Engineer: A single lysine stands out at this site, the only positive side chain on a largely helical, alanine-rich surface. The target is a putative PPE family protein from Uncinula necator, possibly one domain of it, and the binder is an antibody Fv.

Target: MHYIQILSFLACAQVAFANPILQQSRAKSAANDATQSVKAASNSTGNNITNDSVQRAADGFAQDAGIVSNAINAMTSMTDQNAIKATAQRAFDAESDEDNQRKVLAAAAGTAGNSANSKIQKYTPTVLNGLKAITKDPSPDSVQKNTQMMEDPRNANILPSITQLSNAALDAMGLAQTAPELKMTTGASGNGDSTNGGSGNNGGNSQKGSTNN

Starting Fv: VH: EVQLQESGPSLVKPSQTLSLTCSVTGDSITREYWSWIRKFPGNKLEYMGYIDWSGSTYYHPSLKSRISITRDTSKNQYYLQLNSVTTEDTATYYCARGSGDYWGQGTSVTVSS VL: DIVLTQSPATLSVTPGDSVSLSCRASQSVLKFLHWYQQKSHESPRLLIKYANKLESGIPSRFSGSGSGTDFTLSINSVETEDFGMYFCQQARAYPVTFGGGTKLEIK

In silico complex, binder last:
């Protein structure tokens, strides 16, 4: 009788988990947007979940993810520590705003969005903590270490889940499933765009350390 | 067009492990969720669990101690393993994409001495 | 677990009749209710998703309505190919659950 995680949505086959979104609405970034984003946590269905609000949330999620991706790809090749600090702060703010978008989309998607929602919630603290660490210490060693720590779990779990959650929510509203695929970042592992000199004898076809979508 | 096909034994003895394969064509199992669902005699449907695009799994709580869903992305196949079966596991087993926009034909499994 | 109760268990009709099949949830599932058809020796087929959204390729004589705890599948002017089993499924909360089914049969 303790059944969790069955889903049979045709167009968006992502696992959804409606009740956990209420438990997760206390994410650390929610404090700044309390007056604006609180509607997604427990409000009535009619005024908070609309075609327009779901479309805006899907678009905003992709935009915020793009800001974070651009920062991750850029910071490891920057030298001005004040610019690095500002870039990390913008990315932190964008990642925090992603949580507001997630709440709206999870509410709209029902159980079709549960797996994606859970992955985003699980790994978002790693990204936020990495970006915050860079704002406190923008040194090259700190940037490299923190970018490495946040990039792999973000690429594997957050980025594909953003697209899947957004499309599940759009489908639940009867809207076109137009959420873009989000390209993985290479700031830590492919900084300067290549490891061909560093691991060429690995054959390039080995599975260890390779990330593909 | 997406197609799913179950394969495996039609008869399994009590206490043994039921192992089924779902072969998928027309789509990649690295996209979407891929589910196992069974239908008991008497038309009761039960969602058993899934494996998603990242390889993460979810299992029905009543099966959690006995079930495993795995995959081989190079063969575009995913698998059900149900340990310690009893006659109550006699059912038609389906693989399905996501929530059920595509289903396999189903395979009948009897658990009997 | 959310229990779905389908009624009637069996509905005997003549082609041309219009019918309604009921699904009642033990607690609110909002709009997250889907309807499937399963004919003898076939796999289930999705008819209606999210209470009232007709799946592509399904005839327009099928429609769904309801929200919360009470849901209805309607078939306007039943055709001979419509006989079979009909299941509802809630996808609001884990575990996702199915109703016991309604058999639509020829009278």
């Amino acid at each position: 009788m303790h059944y969790i995680q069955i889903l049979s949505f045709l167009a968006c086959a992502q696992v959804a988990f409606a009740n956990p979104i209420l438990q997760q609405s206390r994410a650390k970034s929610a404090a700044n947007d309390a007056t604006q984003s609180v509607k997604a946590a427990s409000n009535s269905t009619g005024n908070n979940i609309t075609n327009d609000s779901v479309q805006r949330a899907a678009d905003g999620f992709a935009q915020d993810a793009g800001i974070v991706s651009n920062a991750i790809n850029a910071m490891t090749s920057m030298t001005d520590q004040n610019a690095i600090k500002a870039t990390a702060q913008r990315a932190f703010d964008a990642e925090s705003d992603e949580d507001n978008q997630r709440k709206v989309l999870a509410a709209a998607a029902g159980t079709a969005g549960n797996s994606a929602n859970s992955k985003i919630q699980k790994y978002t603290p790693t990204v936020l903590n990495g970006l915050k660490a860079i704002t406190k210490d923008p040194s090259p060693d700190s940037v490299q270490k923190n970018t490495q720590m946040m990039e792999d779990p973000r690429n594997a779990n957050i980025l594909p889940s953003i697209t899947q959650l957004s499309n599940a929510a759009l489908d639940a509203m009867g809207l076109a499933q137009t959420a873009p695929e989000l390209k993985m970042t290479t700031g830590a592992s492919g900084n300067g765009d290549s490891t061909n000199g560093g691991s060429g004898n690995n054959g390039g076809n080995s599975q260890k350390g390779s990330t593909n979508n | 067009e997406v197609q799913l096909q179950e394969s495996g034994p039609s008869l399994v003895k009590p206490s043994q492990t039921l192992s089924l394969t779902c072969s998928v064509t027309g789509d990649s199992i690295t996209r979407e969720y891929w589910s196992w669902i069974r239908k008991f005699p008497g038309n009761k449907l039960e969602y058993m669990g899934y494996i998603d695009w990242s390889g993460s799994t979810y299992y029905h709580p009543s099966l959690k101690s006995r079930i495993s869903i795995t995959r081989d992305t190079s063969k575009n196949q995913y698998y059900l393993q149900l340990n310690s079966v009893t006659t109550e596991d006699t059912a038609t087993y389906y693989c399905a994409r996501g929530s059920g926009d595509y289903w396999g034909q189903g395979t009948s499994v009897t658990v009997s001495s | 677990d959310i229990v779905l109760t389908q009624s009637p268990a069996t509905l005997s009709v003549t082609p041309g009749d219009s019918v309604s099949l009921s699904c009642r949830a033990s607690q609110s599932v909002l709009k997250f209710l889907h309807w499937y058809q399963q004919k003898s020796h076939e796999s289930p087929r999705l008819l209606i998703k999210y209470a009232n959204k007709l799946e592509s390729g399904i005839p327009s004589r099928f429609s769904g309505s309801g929200s919360g705890t009470d849901f209805t599948l309607s078939i306007n002017s039943v055709e001979t190919e419509d006989f079979g089993m009909y299941f509802c499924q809630q996808a609001r909360a884990y575990p996702v659950t199915f109703g016991g089914g309604t058999k639509l049969e020829i009278k």

How do they meet?

Analyst: Heavy-chain Asp52 pairs with that lysine, target Lys119, while heavy-chain Trp53 lies against the neighboring helical surface. The light chain covers target Ala108 to Asn114 and Asp171 to Gly174. Numbering runs sequentially along each chain. All structures and binding outcomes here are predictions from modeled interfaces, not measurements. Each candidate is compared with the reference, the best design so far.

Engineer: What does heavy-chain S99T do?

Analyst: Predicted affinity is essentially unchanged, so Ser99 stays. Neither serine nor threonine keeps a contact with the target from this CDR-H3 position, although the pose moves.

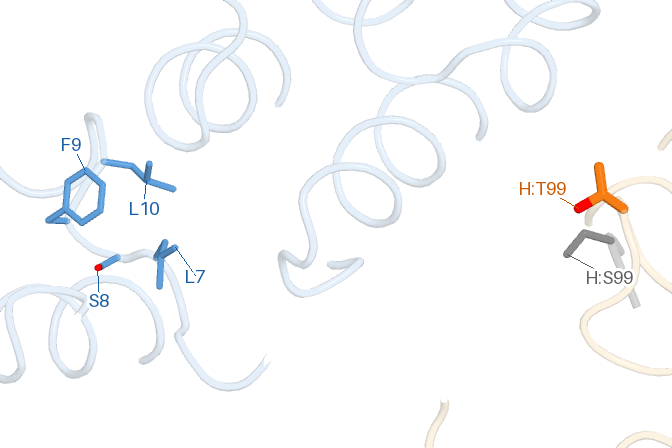
Heavy-chain S99T, with the old side chain gray, the new one orange and target Leu7 to Leu10 blue. Throughout, dashed lines are the polar contacts of just the one model drawn; the description keeps to bonds found in a majority of the models.

Engineer: And heavy-chain S99M/light-chain V96K?

Analyst: The pair leaves predicted affinity about level and is not kept. The Fv docks differently, yet Met99 only grazes target Asp171, and Lys96 in CDR-L3 brushes target Thr111 just as valine does.

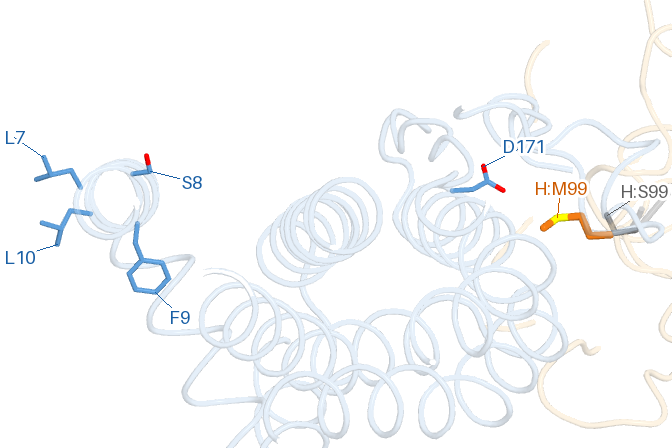
Heavy-chain S99M with target Leu7 to Leu10 and Asp171.

Engineer: How about light-chain V96Y?

Analyst: Predicted affinity is far lower, and Val96 stays. Its slight contact with target Thr111 gives way to a complex that cannot be modeled reliably. Since flexible lysine is tolerated in the previous pair, the trouble may be fitting a broad, rigid ring.

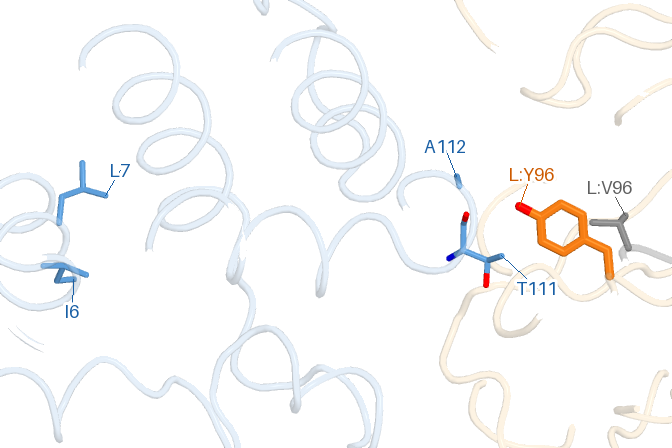
Light-chain V96Y with target Ile6, Leu7, Thr111 and Ala112.

Engineer: What happens with heavy-chain S56D?

Analyst: Predicted affinity is much higher, and this candidate becomes the reference. In CDR-H2, Ser56 hardly reaches target Lys119, whereas aspartate forms a salt bridge with it. A second carboxylate near that positive charge plausibly explains the gain. The pose also adjusts, bringing heavy-chain Glu32 against target Gln164.

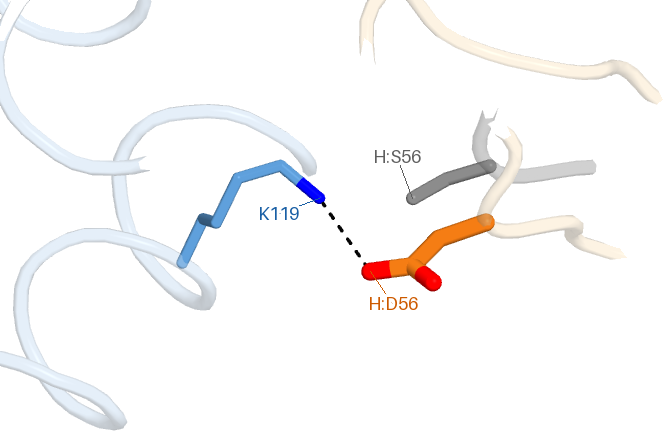
Heavy-chain S56D with target Lys119.

Engineer: What comes of heavy-chain Y33M?

Analyst: It gives lower predicted affinity and is dropped. Methionine rests on target Ala112 as the CDR-H1 tyrosine does, but the pose shifts, and neighboring Glu32 loses both its hydrogen bond and its packing with target Gln164. The ring may help hold this loop in position.

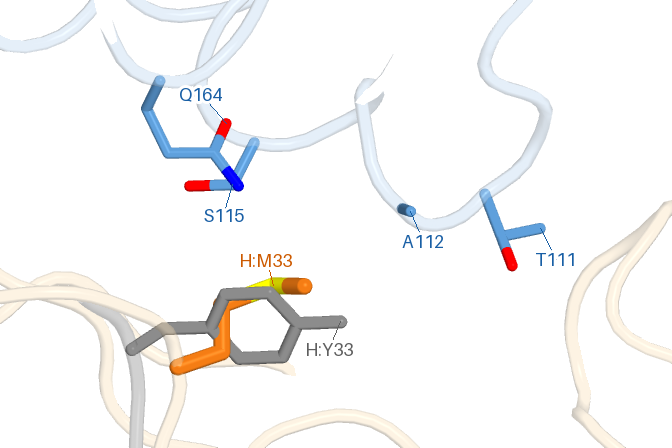
Heavy-chain Y33M with target Thr111, Ala112, Ser115 and Gln164.

Engineer: Does light-chain A91G change anything?

Analyst: Predicted affinity holds steady, and the reference stands. This CDR-L3 residue hydrogen-bonds to target Thr111 through its backbone, which glycine does equally well without the methyl group.

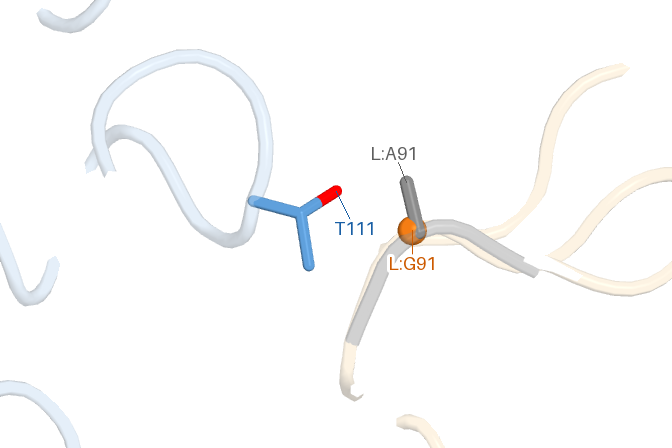
Light-chain A91G with target Thr111, the old binder overlaid on the new pose.

Engineer: What about light-chain Y50F/A91V?

Analyst: Predicted affinity is again similar, so neither is adopted. Phe50 in CDR-L2 keeps the tyrosine's packing against target Asp171 and Ala172, suggesting the hydroxyl is dispensable. Val91 preserves the backbone bonds to target Thr111. Elsewhere, heavy-chain Arg31 loses a salt bridge to target Glu181, with no evident net cost.

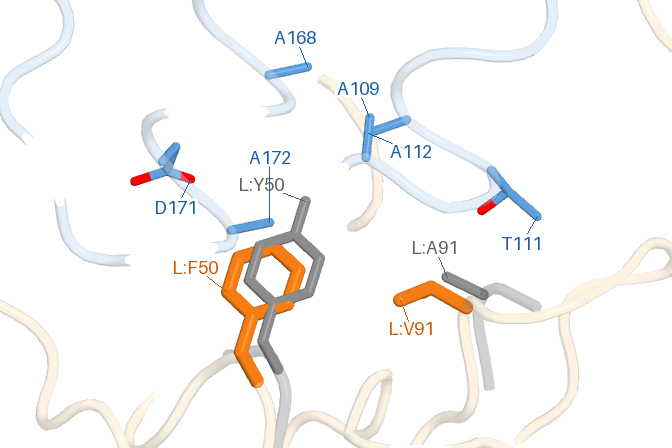
Light-chain Y50F/A91V with target residues including Thr111, Asp171 and Ala172.

Engineer: And light-chain L30N?

Analyst: There is no clear change in predicted affinity, and Leu30 remains. This CDR-L1 leucine only skims target Thr45, outside the main site. Asparagine makes no lasting contact in the shifted pose, so little seems to be at stake.

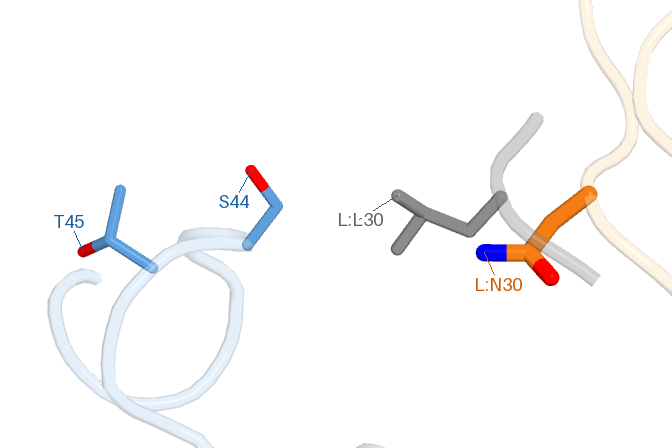
Light-chain L30N with target Ser44 and Thr45.

Engineer: How does heavy-chain Y33P fare?

Analyst: Predicted affinity is lower, so Tyr33 is retained. Proline gives up the packing on target Ala112 and just brushes target Gln164. As with methionine, the pose moves and heavy-chain Glu32 no longer lies against Gln164, which supports the idea that tyrosine positions the loop.

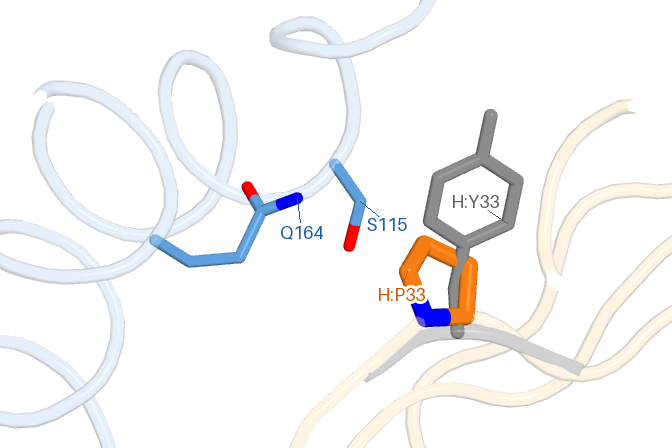
Heavy-chain Y33P with target Ser115 and Gln164, the old binder overlaid on the new pose.

Engineer: What is the effect of light-chain K53Q?

Analyst: This substitution brings higher predicted affinity and joins Asp56 in the new reference. Lys53 in CDR-L2 makes only glancing contact with target Ala172, Met173 and Gly174. With a shift in pose, glutamine hydrogen-bonds to the backbone of target Asp171 and Ala172. Its neutral amide probably suits the backbone groups exposed at the end of this helix.

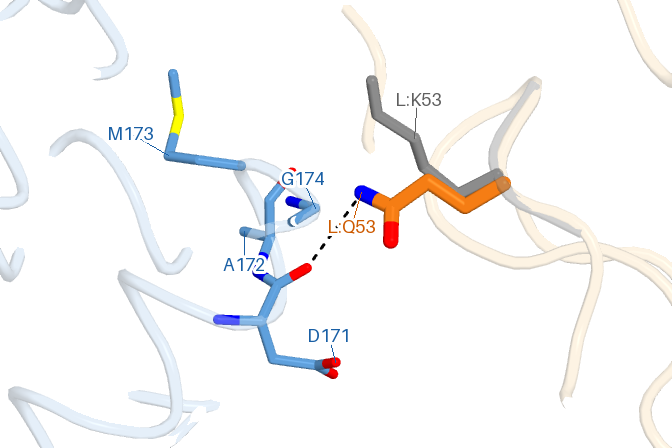
Light-chain K53Q with target Asp171 to Gly174, the old binder overlaid on the new pose.

Engineer: And heavy-chain D101S?

Analyst: Predicted affinity stays about the same, as does the reference. The pose moves, but neither residue engages the target from CDR-H3, so removing the charge seems to matter little.

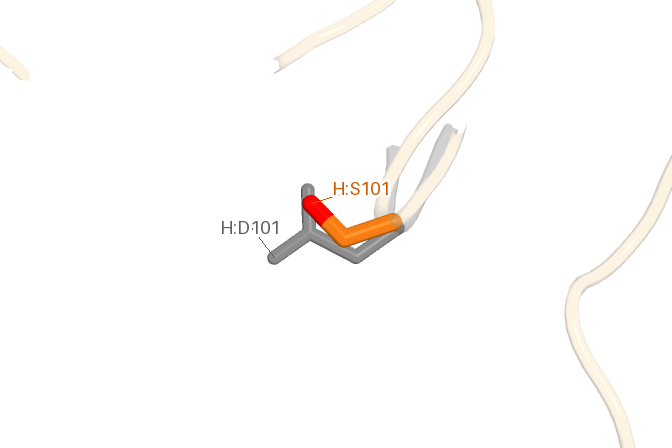
Heavy-chain D101S, the old binder overlaid on the new pose, with no target residue near enough to draw.

Engineer: What follows from light-chain F32K?

Analyst: Lower predicted affinity, so Phe32 stays. Its CDR-L1 ring spreads across target Ala108, Ala109 and Gly110. In a shifted pose, lysine keeps the Gly110 contact and hydrogen-bonds to the Ala108 backbone, but loses the packing on both alanines. One polar bond apparently cannot replace a flat face over these small residues.

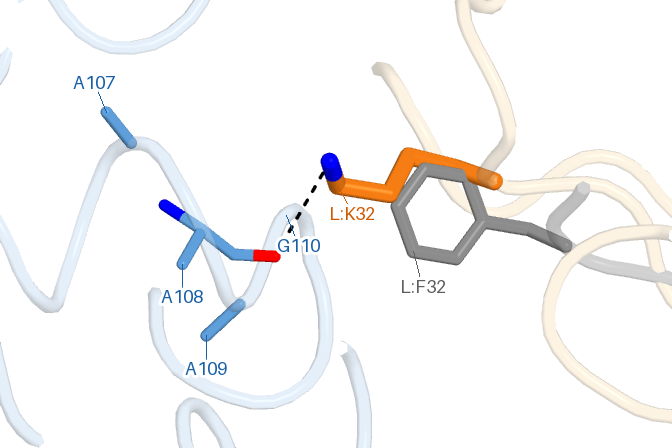
Light-chain F32K with target Ala107 to Gly110.

Engineer: What about heavy-chain Y50H/light-chain A91G?

Analyst: Together they give higher predicted affinity, and both enter the reference. In CDR-H2, Tyr50 simply rests against target Ser115, whereas histidine hydrogen-bonds to it. The pose adjusts, and heavy-chain Asp52 loses its own bond to that serine. Gly91 keeps the backbone bonds to target Thr111. Because A91G alone is neutral in an earlier reference, histidine is the likelier contributor, but no candidate isolates it.

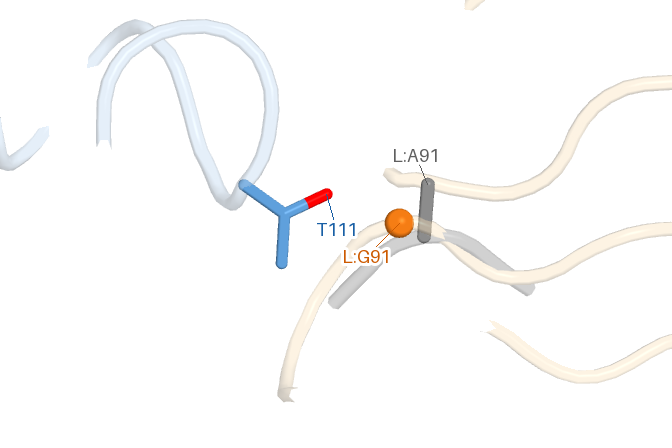
Light-chain A91G with target Thr111.

Engineer: How does light-chain Y50D/Y94V turn out?

Analyst: Predicted affinity is sharply lower, and the pair is discarded. In the reference, Tyr50 covers target Asp171 and Ala172, while Tyr94 in CDR-L3 lies against target Thr111 and Asn114. The candidate yields no dependable pose. Asp50 could be repelled by target Asp171, but two rings disappear at once, so the cause is uncertain.

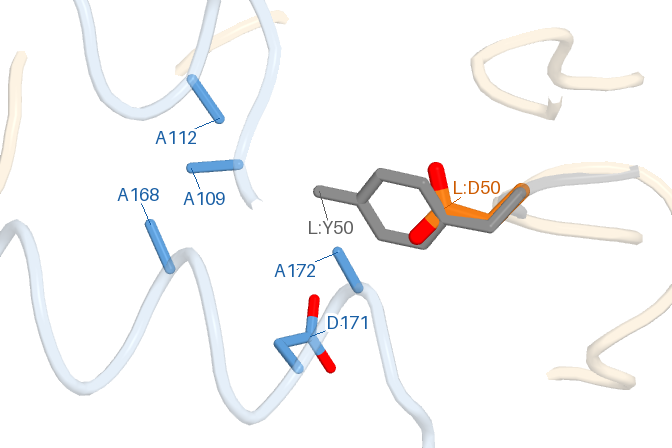
Light-chain Y50D with target residues including Asp171 and Ala172, the candidate overlaid on the earlier design's pose.

Engineer: And light-chain Y94A?

Analyst: Predicted affinity is little changed, and Tyr94 is kept. Alanine reduces the packing against target Thr111 and Asn114 to a light touch, so this ring appears expendable. That points toward Asp50 in the previous pair, though valine at 94 is never examined alone.

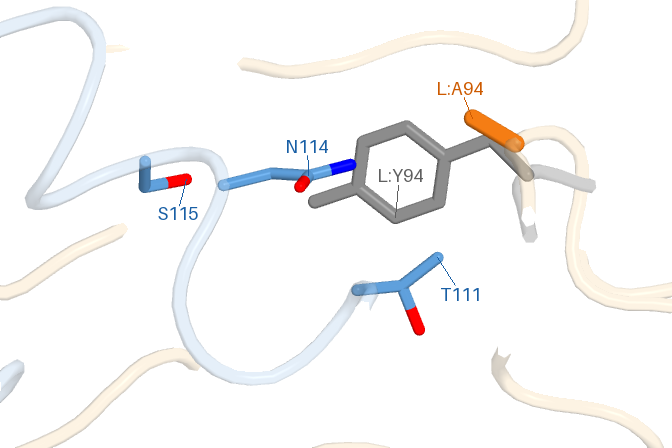
Light-chain Y94A with target Thr111, Asn114 and Ser115.

Engineer: Which design comes out best overall?

Analyst: The one carrying heavy-chain Y50H/S56D and light-chain K53Q/A91G. Its predicted affinity is far higher than that of the starting Fv, and its interface is modeled with confidence.

Final Fv: VH: EVQLQESGPSLVKPSQTLSLTCSVTGDSITREYWSWIRKFPGNKLEYMGHIDWSGDTYYHPSLKSRISITRDTSKNQYYLQLNSVTTEDTATYYCARGSGDYWGQGTSVTVSS VL: DIVLTQSPATLSVTPGDSVSLSCRASQSVLKFLHWYQQKSHESPRLLIKYANQLESGIPSRFSGSGSGTDFTLSINSVETEDFGMYFCQQGRAYPVTFGGGTKLEIK

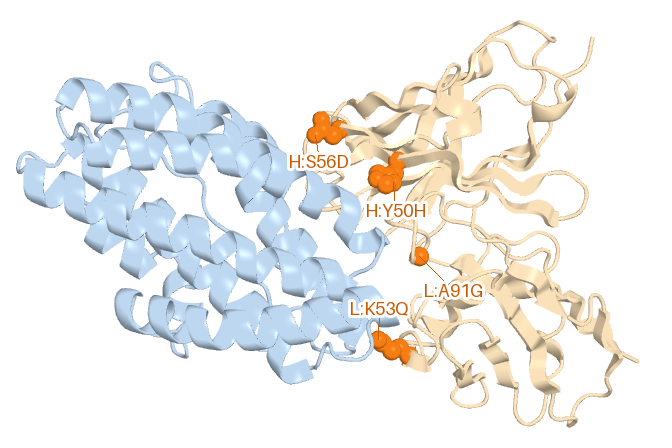
The final complex, with the target pale blue, the binder pale orange and side chains that differ from the start as orange spheres.

Engineer: What does this target want from a binder?

Analyst: The predictions favor acidic partners for target Lys119, supplied by heavy-chain Asp52 and Asp56, with a further hydrogen bond from Ser54. Nearby, heavy-chain His50 offers a polar ring to target Ser115. Heavy-chain Trp53 spans the surface from target Ser115 to Gln164, though no candidate varies it.

The small, nonpolar residues appear to suit aromatic cover: heavy-chain Tyr33 over target Ala112, light-chain Phe32 over target Ala108 to Gly110, and tyrosine or phenylalanine at light-chain 50 over target Asp171 and Ala172. At that helix end, the models prefer light-chain Gln53 for backbone hydrogen bonds, while light-chain Lys49 pairs with Asp171 and Lys31 bonds to the Ala172 backbone. Light-chain 91 holds target Thr111 through its main chain, with glycine, alanine or valine alike.

The predictions argue against removing the rings at heavy-chain 33 or light-chain 32, against tyrosine at light-chain 96 and, less certainly, against an acid at light-chain 50, facing target Asp171.